Mutations in a minibinder against a Micrococcaceae DUF4352 protein

A loop phenylalanine, at the end of a run of methionine, tyrosine and methionine, was the most distinctive residue of the site on the target, a DUF4352 domain-containing protein from Micrococcaceae. The site lay mostly in loops and also included a pair of adjacent leucines and several charged side chains.

Target sequence: MEAAPEAAAPAVGVPFTADMGGGNTARITIISAEYTASVSAQSFAPASQNGGFLLLDVLWETEEGVTSSNPLYFDAKDAEGRKGEMYMFADGQLGSGEVLPGDKSRGFVAFDMAPGAATVTVTDPLLQAAARIEVGG

Starting sequence of the 76-residue minibinder: QSRFEYLFYRLLGDRRKARRLKGKMERALHDGKLTPAEALREFEEIAADFDLSDETRDMFRAMFLKMYRRFLEERR

Structure prediction before any mutation:
Amino acid sequence: MEAAPEAAAPAVGVPFTADMGGGNTARITIISAEYTASVSAQSFAPASQNGGFLLLDVLWETEEGVTSSNPLYFDAKDAEGRKGEMYMFADGQLGSGEVLPGDKSRGFVAFDMAPGAATVTVTDPLLQAAARIEVGG
Amino acid sequence: QSRFEYLFYRLLGDRRKARRLKGKMERALHDGKLTPAEALREFEEIAADFDLSDETRDMFRAMFLKMYRRFLEERR
Repeated sequence: MEAAPEAAAPAVGVPFTADMGGGNTARITIISAEYTASVSAQSFAPASQNGGFLLLDVLWETEEGVTSSNPLYFDAKDAEGRKGEMYMFADGQLGSGEVLPGDKSRGFVAFDMAPGAATVTVTDPLLQAAARIEVGG
Repeated sequence: QSRFEYLFYRLLGDRRKARRLKGKMERALHDGKLTPAEALREFEEIAADFDLSDETRDMFRAMFLKMYRRFLEERR
């Protein structure tokens, strides 16, 4: 007898779960991922050093227990395996804070990195990998 | 480095506090003997003196752990 089909792999637009530890599970959706030249209207915001930004529109929900959203729980690597630089000046950045079941947190996470395919990793609060999703490819 | 210092200031709204917190975090990592569990405990002890909201504490904890990971990578 064949094993039951595995759950769908994480993909843009498809909710996935991330184990945040302590019996707490997040339900995360990367609503969209785009590569863009600018993510901030602020005059002091540094320009990209890699041609632009990978910009993620993130929906953060709590599946079990209580989780806290945090833009720093996201990492990205480009197709060459180079780490994207977390960009902390994006307008509308995903907030950090407690998300109770039934509540949502939504916002942007941006990385200063080269265009093309990228692997986005969502981590738990100890920065251990909890989910991976391919974007831009 | 300077990007993190500016972010410290934006989150705390106080240049002296930002420099003090950043300096304590950097000094804790400089000793080079921390396990991950010890690094987390050091952060919590440092952060206790700054009366941070939970949201801000979560941001600085993640930032400290990213600095710690970078420190370990440089020591290889």

All structures and effects reported here were computed by a predictive model, not measured. Each candidate was made from the incumbent, the best design up to that point, and position numbers in mutations refer to the binder.

The first candidate changed A to K at position 48, in helix 3, where the alanine had no consistent contact with the target. The main finding was that the mutation left the predicted interaction essentially unchanged. The lysine also found no partner, which probably explained the lack of effect, and the starting design remained the incumbent.

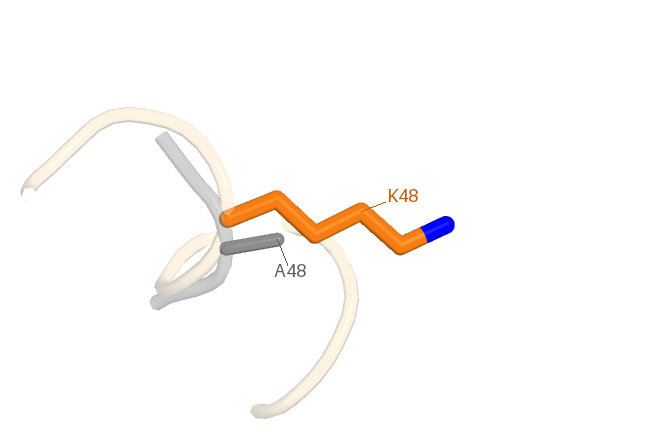
A to K at position 48, with the old side chain gray and the new one orange; target residues, blue in close-ups, are too distant to be drawn here. The close-ups each come from a single predicted structure, whose polar contacts are dashed; only those that persist from model to model count as bonds in the text.

L to Y at position 65, in helix 4, replaced a leucine that rested against target L126 and L127. The prediction placed this candidate far below the incumbent. No reliable bound arrangement emerged, so its contacts could not be read. The larger, rigid ring may have fitted poorly against the leucine pair.

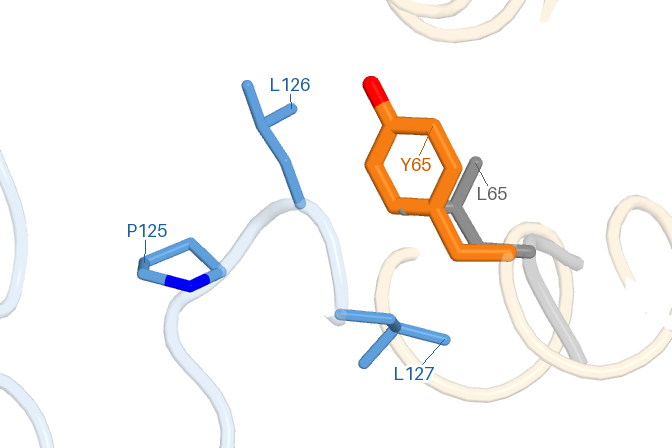
L to Y at position 65, with target P125, L126 and L127.

The next candidate combined Y to K at position 6 with M to T at position 59. The tyrosine, in helix 1, lay against target F44 and F89, and the methionine, in helix 4, against target P71, L72 and S96. After these mutations, the binder was predicted to hold the target more loosely than the incumbent did, and its placement was uncertain. Both mutations put more polar side chains at largely nonpolar contacts, and either could have caused the loss.

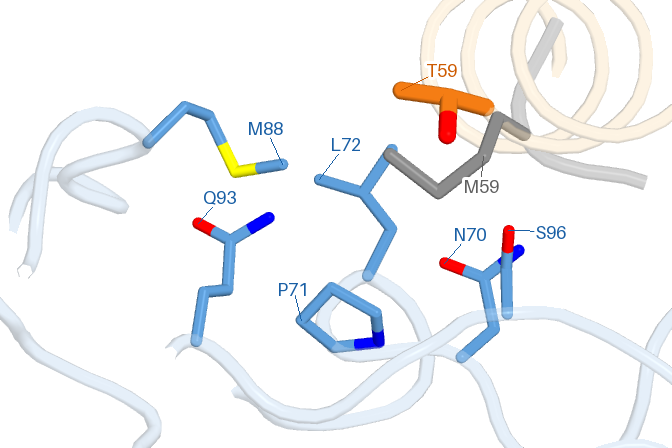
M to T at position 59, with target N70, P71, L72, M88, Q93 and S96.

L to Y at position 7 altered a helix 1 residue that touched target M88. With this mutation, the modelled complex seemed far more tightly bound, and the candidate became the incumbent. The tyrosine lay against target Y87, M88 and F89 and hydrogen bonded to the backbone of M86 and M88. Elsewhere, binder R3 gained a salt bridge with target D112, and binder M63 reached target M88. Tyrosine probably suited this loop because it offered both a ring for the nonpolar side chains and a hydroxyl for the exposed backbone.

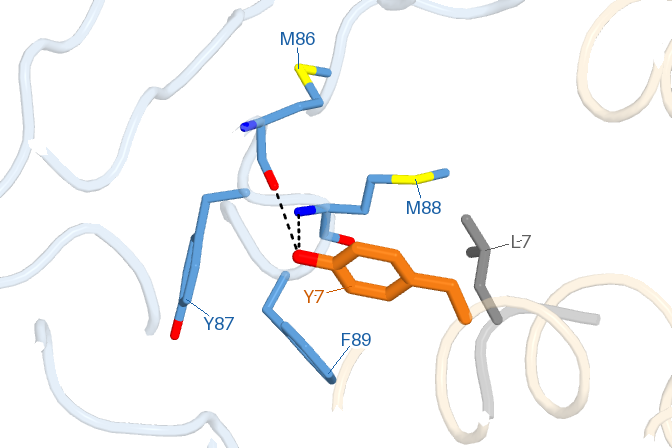
L to Y at position 7, with target M86, Y87, M88 and F89.

R to E at position 69 reversed the charge of a helix 4 residue that formed a salt bridge with target D75 while sitting near the positive target K83. When it was introduced, predicted binding declined sharply. The glutamate paired with K83 instead, binder L40 gained contact with target L126, and binder R10 lost target F89. The new pairing apparently could not make up for losing the bridge to D75 and placing a negative charge near it.

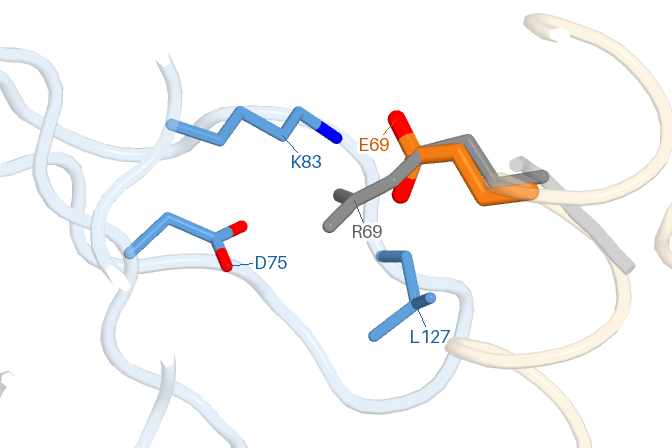
R to E at position 69, with target D75, K83 and L127.

E to Y at position 55, in helix 4, replaced a glutamate that touched target S96 and hydrogen bonded to it through the binder's backbone. The essential result was a weaker predicted interaction. The tyrosine kept both the contact and the bond, so the contacts did not explain the decline.

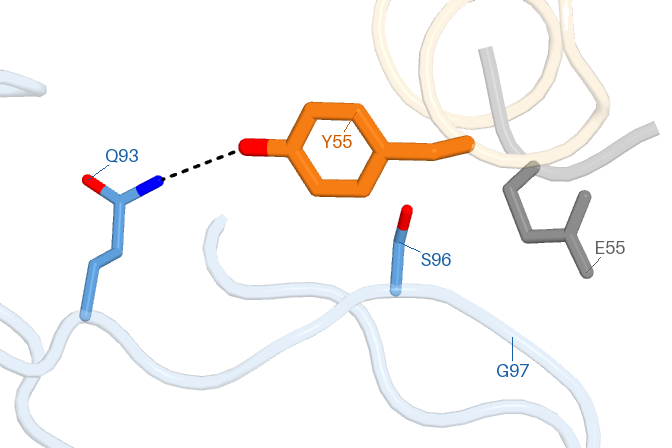
E to Y at position 55, with target Q93, S96 and G97.

L to E at position 65 exchanged the leucine beside target L126 and L127 for an acidic residue. The computed ranking put it far below the incumbent, and the binder could not be placed with confidence. A charge is costly to bury against leucines. Together with the tyrosine result, this suggested that the patch preferred a nonpolar side chain of moderate size.

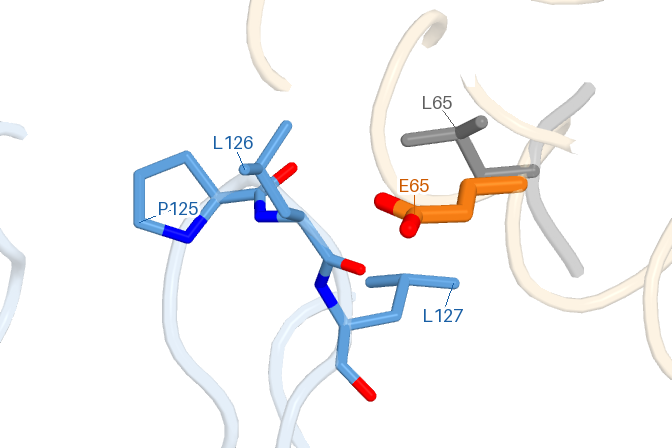
L to E at position 65, laid onto the earlier design's pose, with target P125, L126 and L127.

Another candidate carried R to Y at position 10 and A to R at position 37. The original arginine, in helix 1, leaned on target F89, while the alanine, in helix 3, had no lasting contact. After the pair of mutations, the binder was expected to grip the target more tightly, and both were carried forward. The tyrosine met target F44 as well as F89, the new arginine grazed target L126, and binder Y6 gained contact with target P46. An aromatic ring against the phenylalanines was a plausible source of the gain, although neither mutation was tested alone.

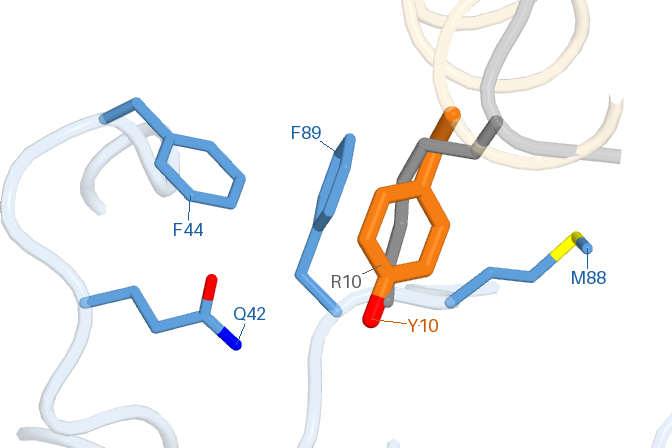
R to Y at position 10, with target Q42, F44, M88 and F89.

Q to L at position 1 was paired with P to W at position 36. The glutamine, in the terminal loop, had no regular partner, and the proline, in helix 3, touched target L126. With both mutations, the modelled complex appeared more loosely bound. The leucine made no stable contact, the tryptophan covered target L126 and L127, and binder M63 gained target L72. These added contacts did not account for the loss, which could not be assigned to either mutation.

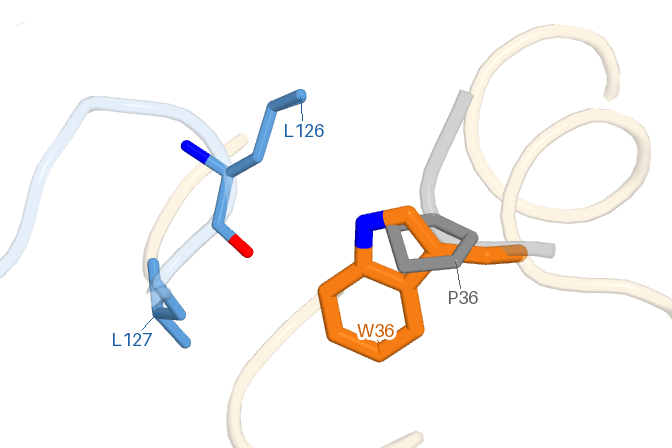
P to W at position 36, with target L126 and L127.

R to I at position 3 removed a helix 1 arginine that hydrogen bonded to the backbone of target A47, lay against Y87 and formed a salt bridge with D112. When this mutation entered the incumbent, predicted binding held about steady, and it was not kept. The isoleucine only brushed target F89. The arginine's contacts may have been worth little overall, as is common for polar interactions that compete with water.

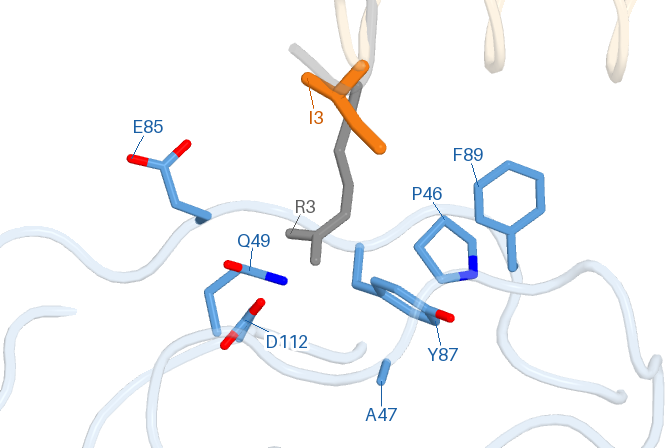
R to I at position 3, with target residues including A47, E85, Y87, F89 and D112.

M to L at position 59 changed the methionine that now rested on target P71 and S96. The notable effect was a stronger predicted interaction, and the candidate became the incumbent. Leucine kept those contacts and added target M88. Binder F4 and Y7 also gained contact with target M86, and binder M63 with target L72. The branched, less flexible side chain probably fitted this nonpolar surface better and let its neighbours settle closer.

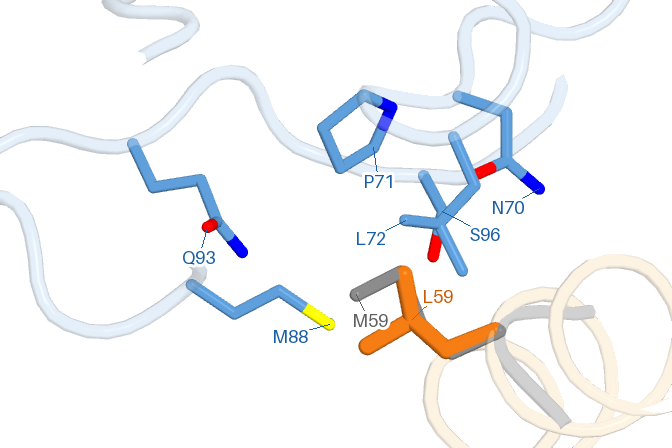
M to L at position 59, with target N70, P71, L72, M88, Q93 and S96.

Y to G at position 10 deleted the ring that lay against target F44 and F89. The prediction ranked this candidate below the incumbent. Glycine made no lasting contact, and binder F4 and K66 both lost target M86. This supported a role for the ring, although glycine may also have made helix 1 less stable.

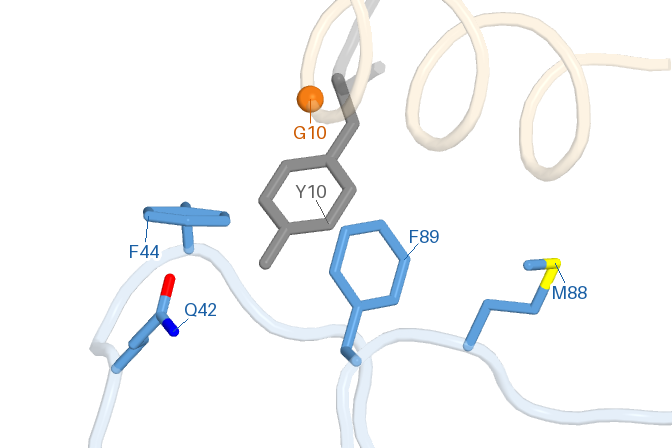
Y to G at position 10, with target Q42, F44, M88 and F89.

R to I at position 3 was then tried in the newer incumbent, where the arginine lay against target E85, Y87 and D112 and formed salt bridges with both acids. After the mutation, the binder was predicted to hold on about as tightly as before, and the incumbent stayed. The isoleucine had no consistent partner, and binder K66 lost target M86. The salt bridges at this position again appeared dispensable.

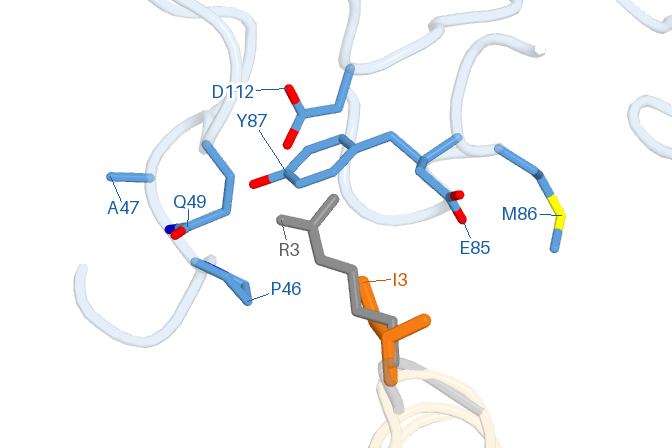
R to I at position 3, with target residues including E85, M86, Y87 and D112.

Y to R at position 6 came together with E to S at position 55. The tyrosine touched target P46 and F89, and the glutamate had its contact and backbone hydrogen bond with target S96. With these mutations, the computed complex seemed about as tightly bound, and neither was adopted. Arginine retained the contacts with P46 and F89, perhaps through its long, partly nonpolar side chain. Serine kept the backbone bond and formed further hydrogen bonds to S96. Both mutations may have been neutral, or their effects may have cancelled.

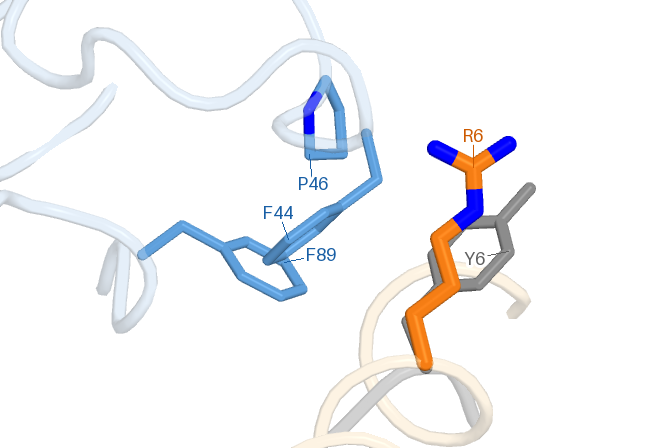
Y to R at position 6, with target F44, P46 and F89.

E to Y at position 73, in helix 4, replaced a glutamate that formed a salt bridge with target K83. On its introduction, predicted binding declined. The tyrosine found no stable partner, and binder R69 left target D75 for L127, touching it and bonding to its backbone. Binder K66 lost both its hydrogen bond to the backbone of target F74 and its contact with M86. The glutamate therefore seemed to help hold a wider charged network in place.

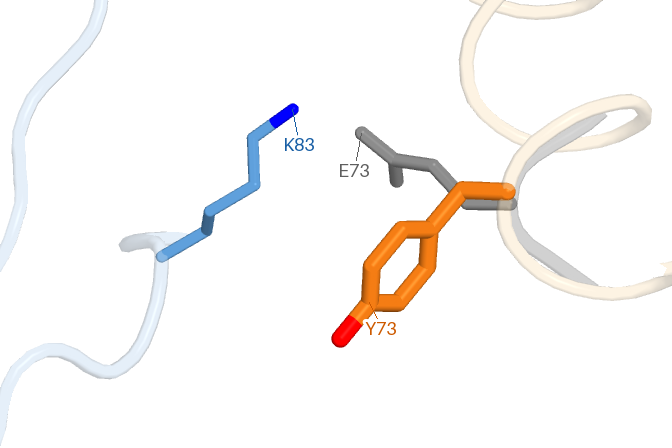
E to Y at position 73, with target K83.

L to R at position 65 and R to L at position 69 swapped the leucine on target L126 and L127 with the arginine that paired with target D75 near K83. The swap was computed to fall far below the incumbent. The new arginine still touched the leucine pair and bonded to the backbone of target P125, while the new leucine met L127 but could not pair with D75. Binder F4 and Y7 lost contact with target M86, and binder R37 with L126, although binder Y10 gained a hydrogen bond to target Q42. A charge on the nonpolar patch and the missing salt bridge could each have contributed.

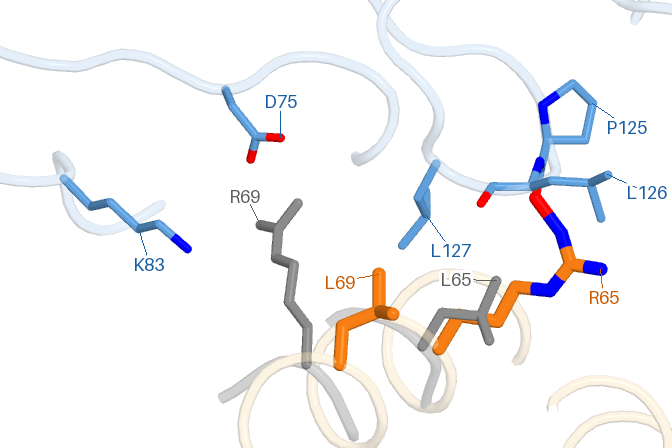
L to R at position 65 and R to L at position 69, with target D75, K83, P125, L126 and L127.

R to A at position 3 was combined with L to R at position 65, altering the arginine at target E85, Y87 and D112 and the leucine at target L126 and L127. After these mutations, the binder was predicted to hold the target far more loosely. The alanine only skimmed target F89, and the new arginine again lay on the leucine pair and bonded to the backbone of target P125. Binder F4, Y7 and R37 lost the same contacts as in the swap. Because position 3 had tolerated isoleucine, position 65 was the likelier cause, though it was not isolated.

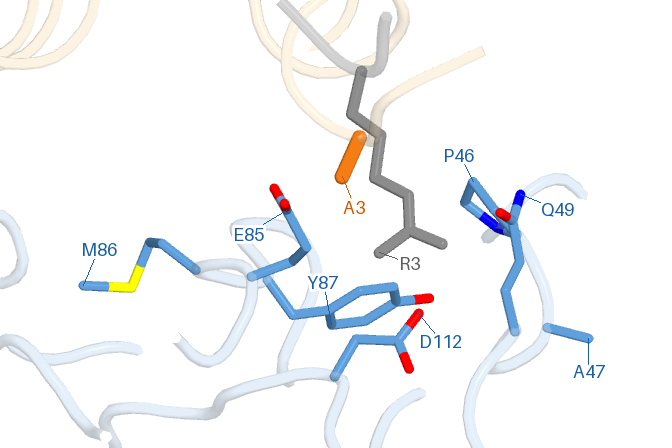
R to A at position 3, with target residues including E85, M86, Y87 and D112.

The best design overall carried L to Y at position 7, R to Y at position 10, A to R at position 37 and M to L at position 59. It was predicted to bind far better than the starting design, and its interface was modelled with confidence.

Final sequence: QSRFEYYFYYLLGDRRKARRLKGKMERALHDGKLTPREALREFEEIAADFDLSDETRDLFRAMFLKMYRRFLEERR

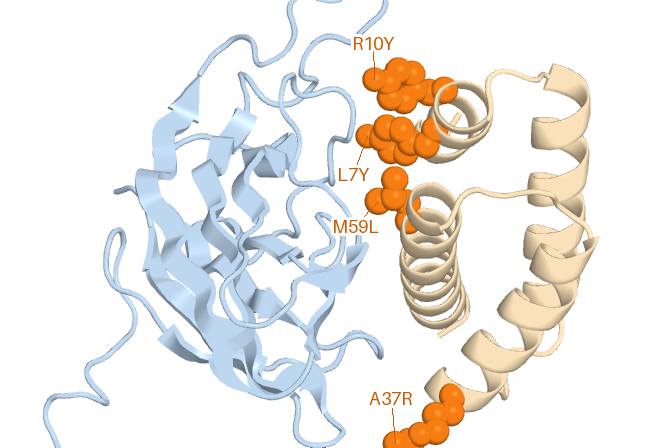
The whole final complex, with the target pale blue, the binder pale orange and the side chains that differ from the start as orange spheres.

The predictions favored an interface carried by helices 1 and 4. On helix 1, the clearest preference was for tyrosine at position 7, which engaged both the side chains and the backbone of the target loop from M86 to F89. An aromatic ring at position 10, against target F44 and F89, also appeared useful. On helix 4, the predictions favored leucine at position 59, against target P71, M88 and S96, and leucine at position 65, against target L126 and L127. They also favored complementary charges, with arginine at position 69 facing target D75 and glutamate at position 73 facing target K83. Binder K66 shared in that network but was never varied.

The changes to avoid, according to the predictions, were a charged or bulky aromatic residue at position 65, loss of the matching charge at position 69 or 73, glycine at position 10 and tyrosine at position 55. Position 48 tolerated lysine, and position 3 tolerated isoleucine despite losing its salt bridges, so visible contacts alone were an unreliable guide to predicted binding.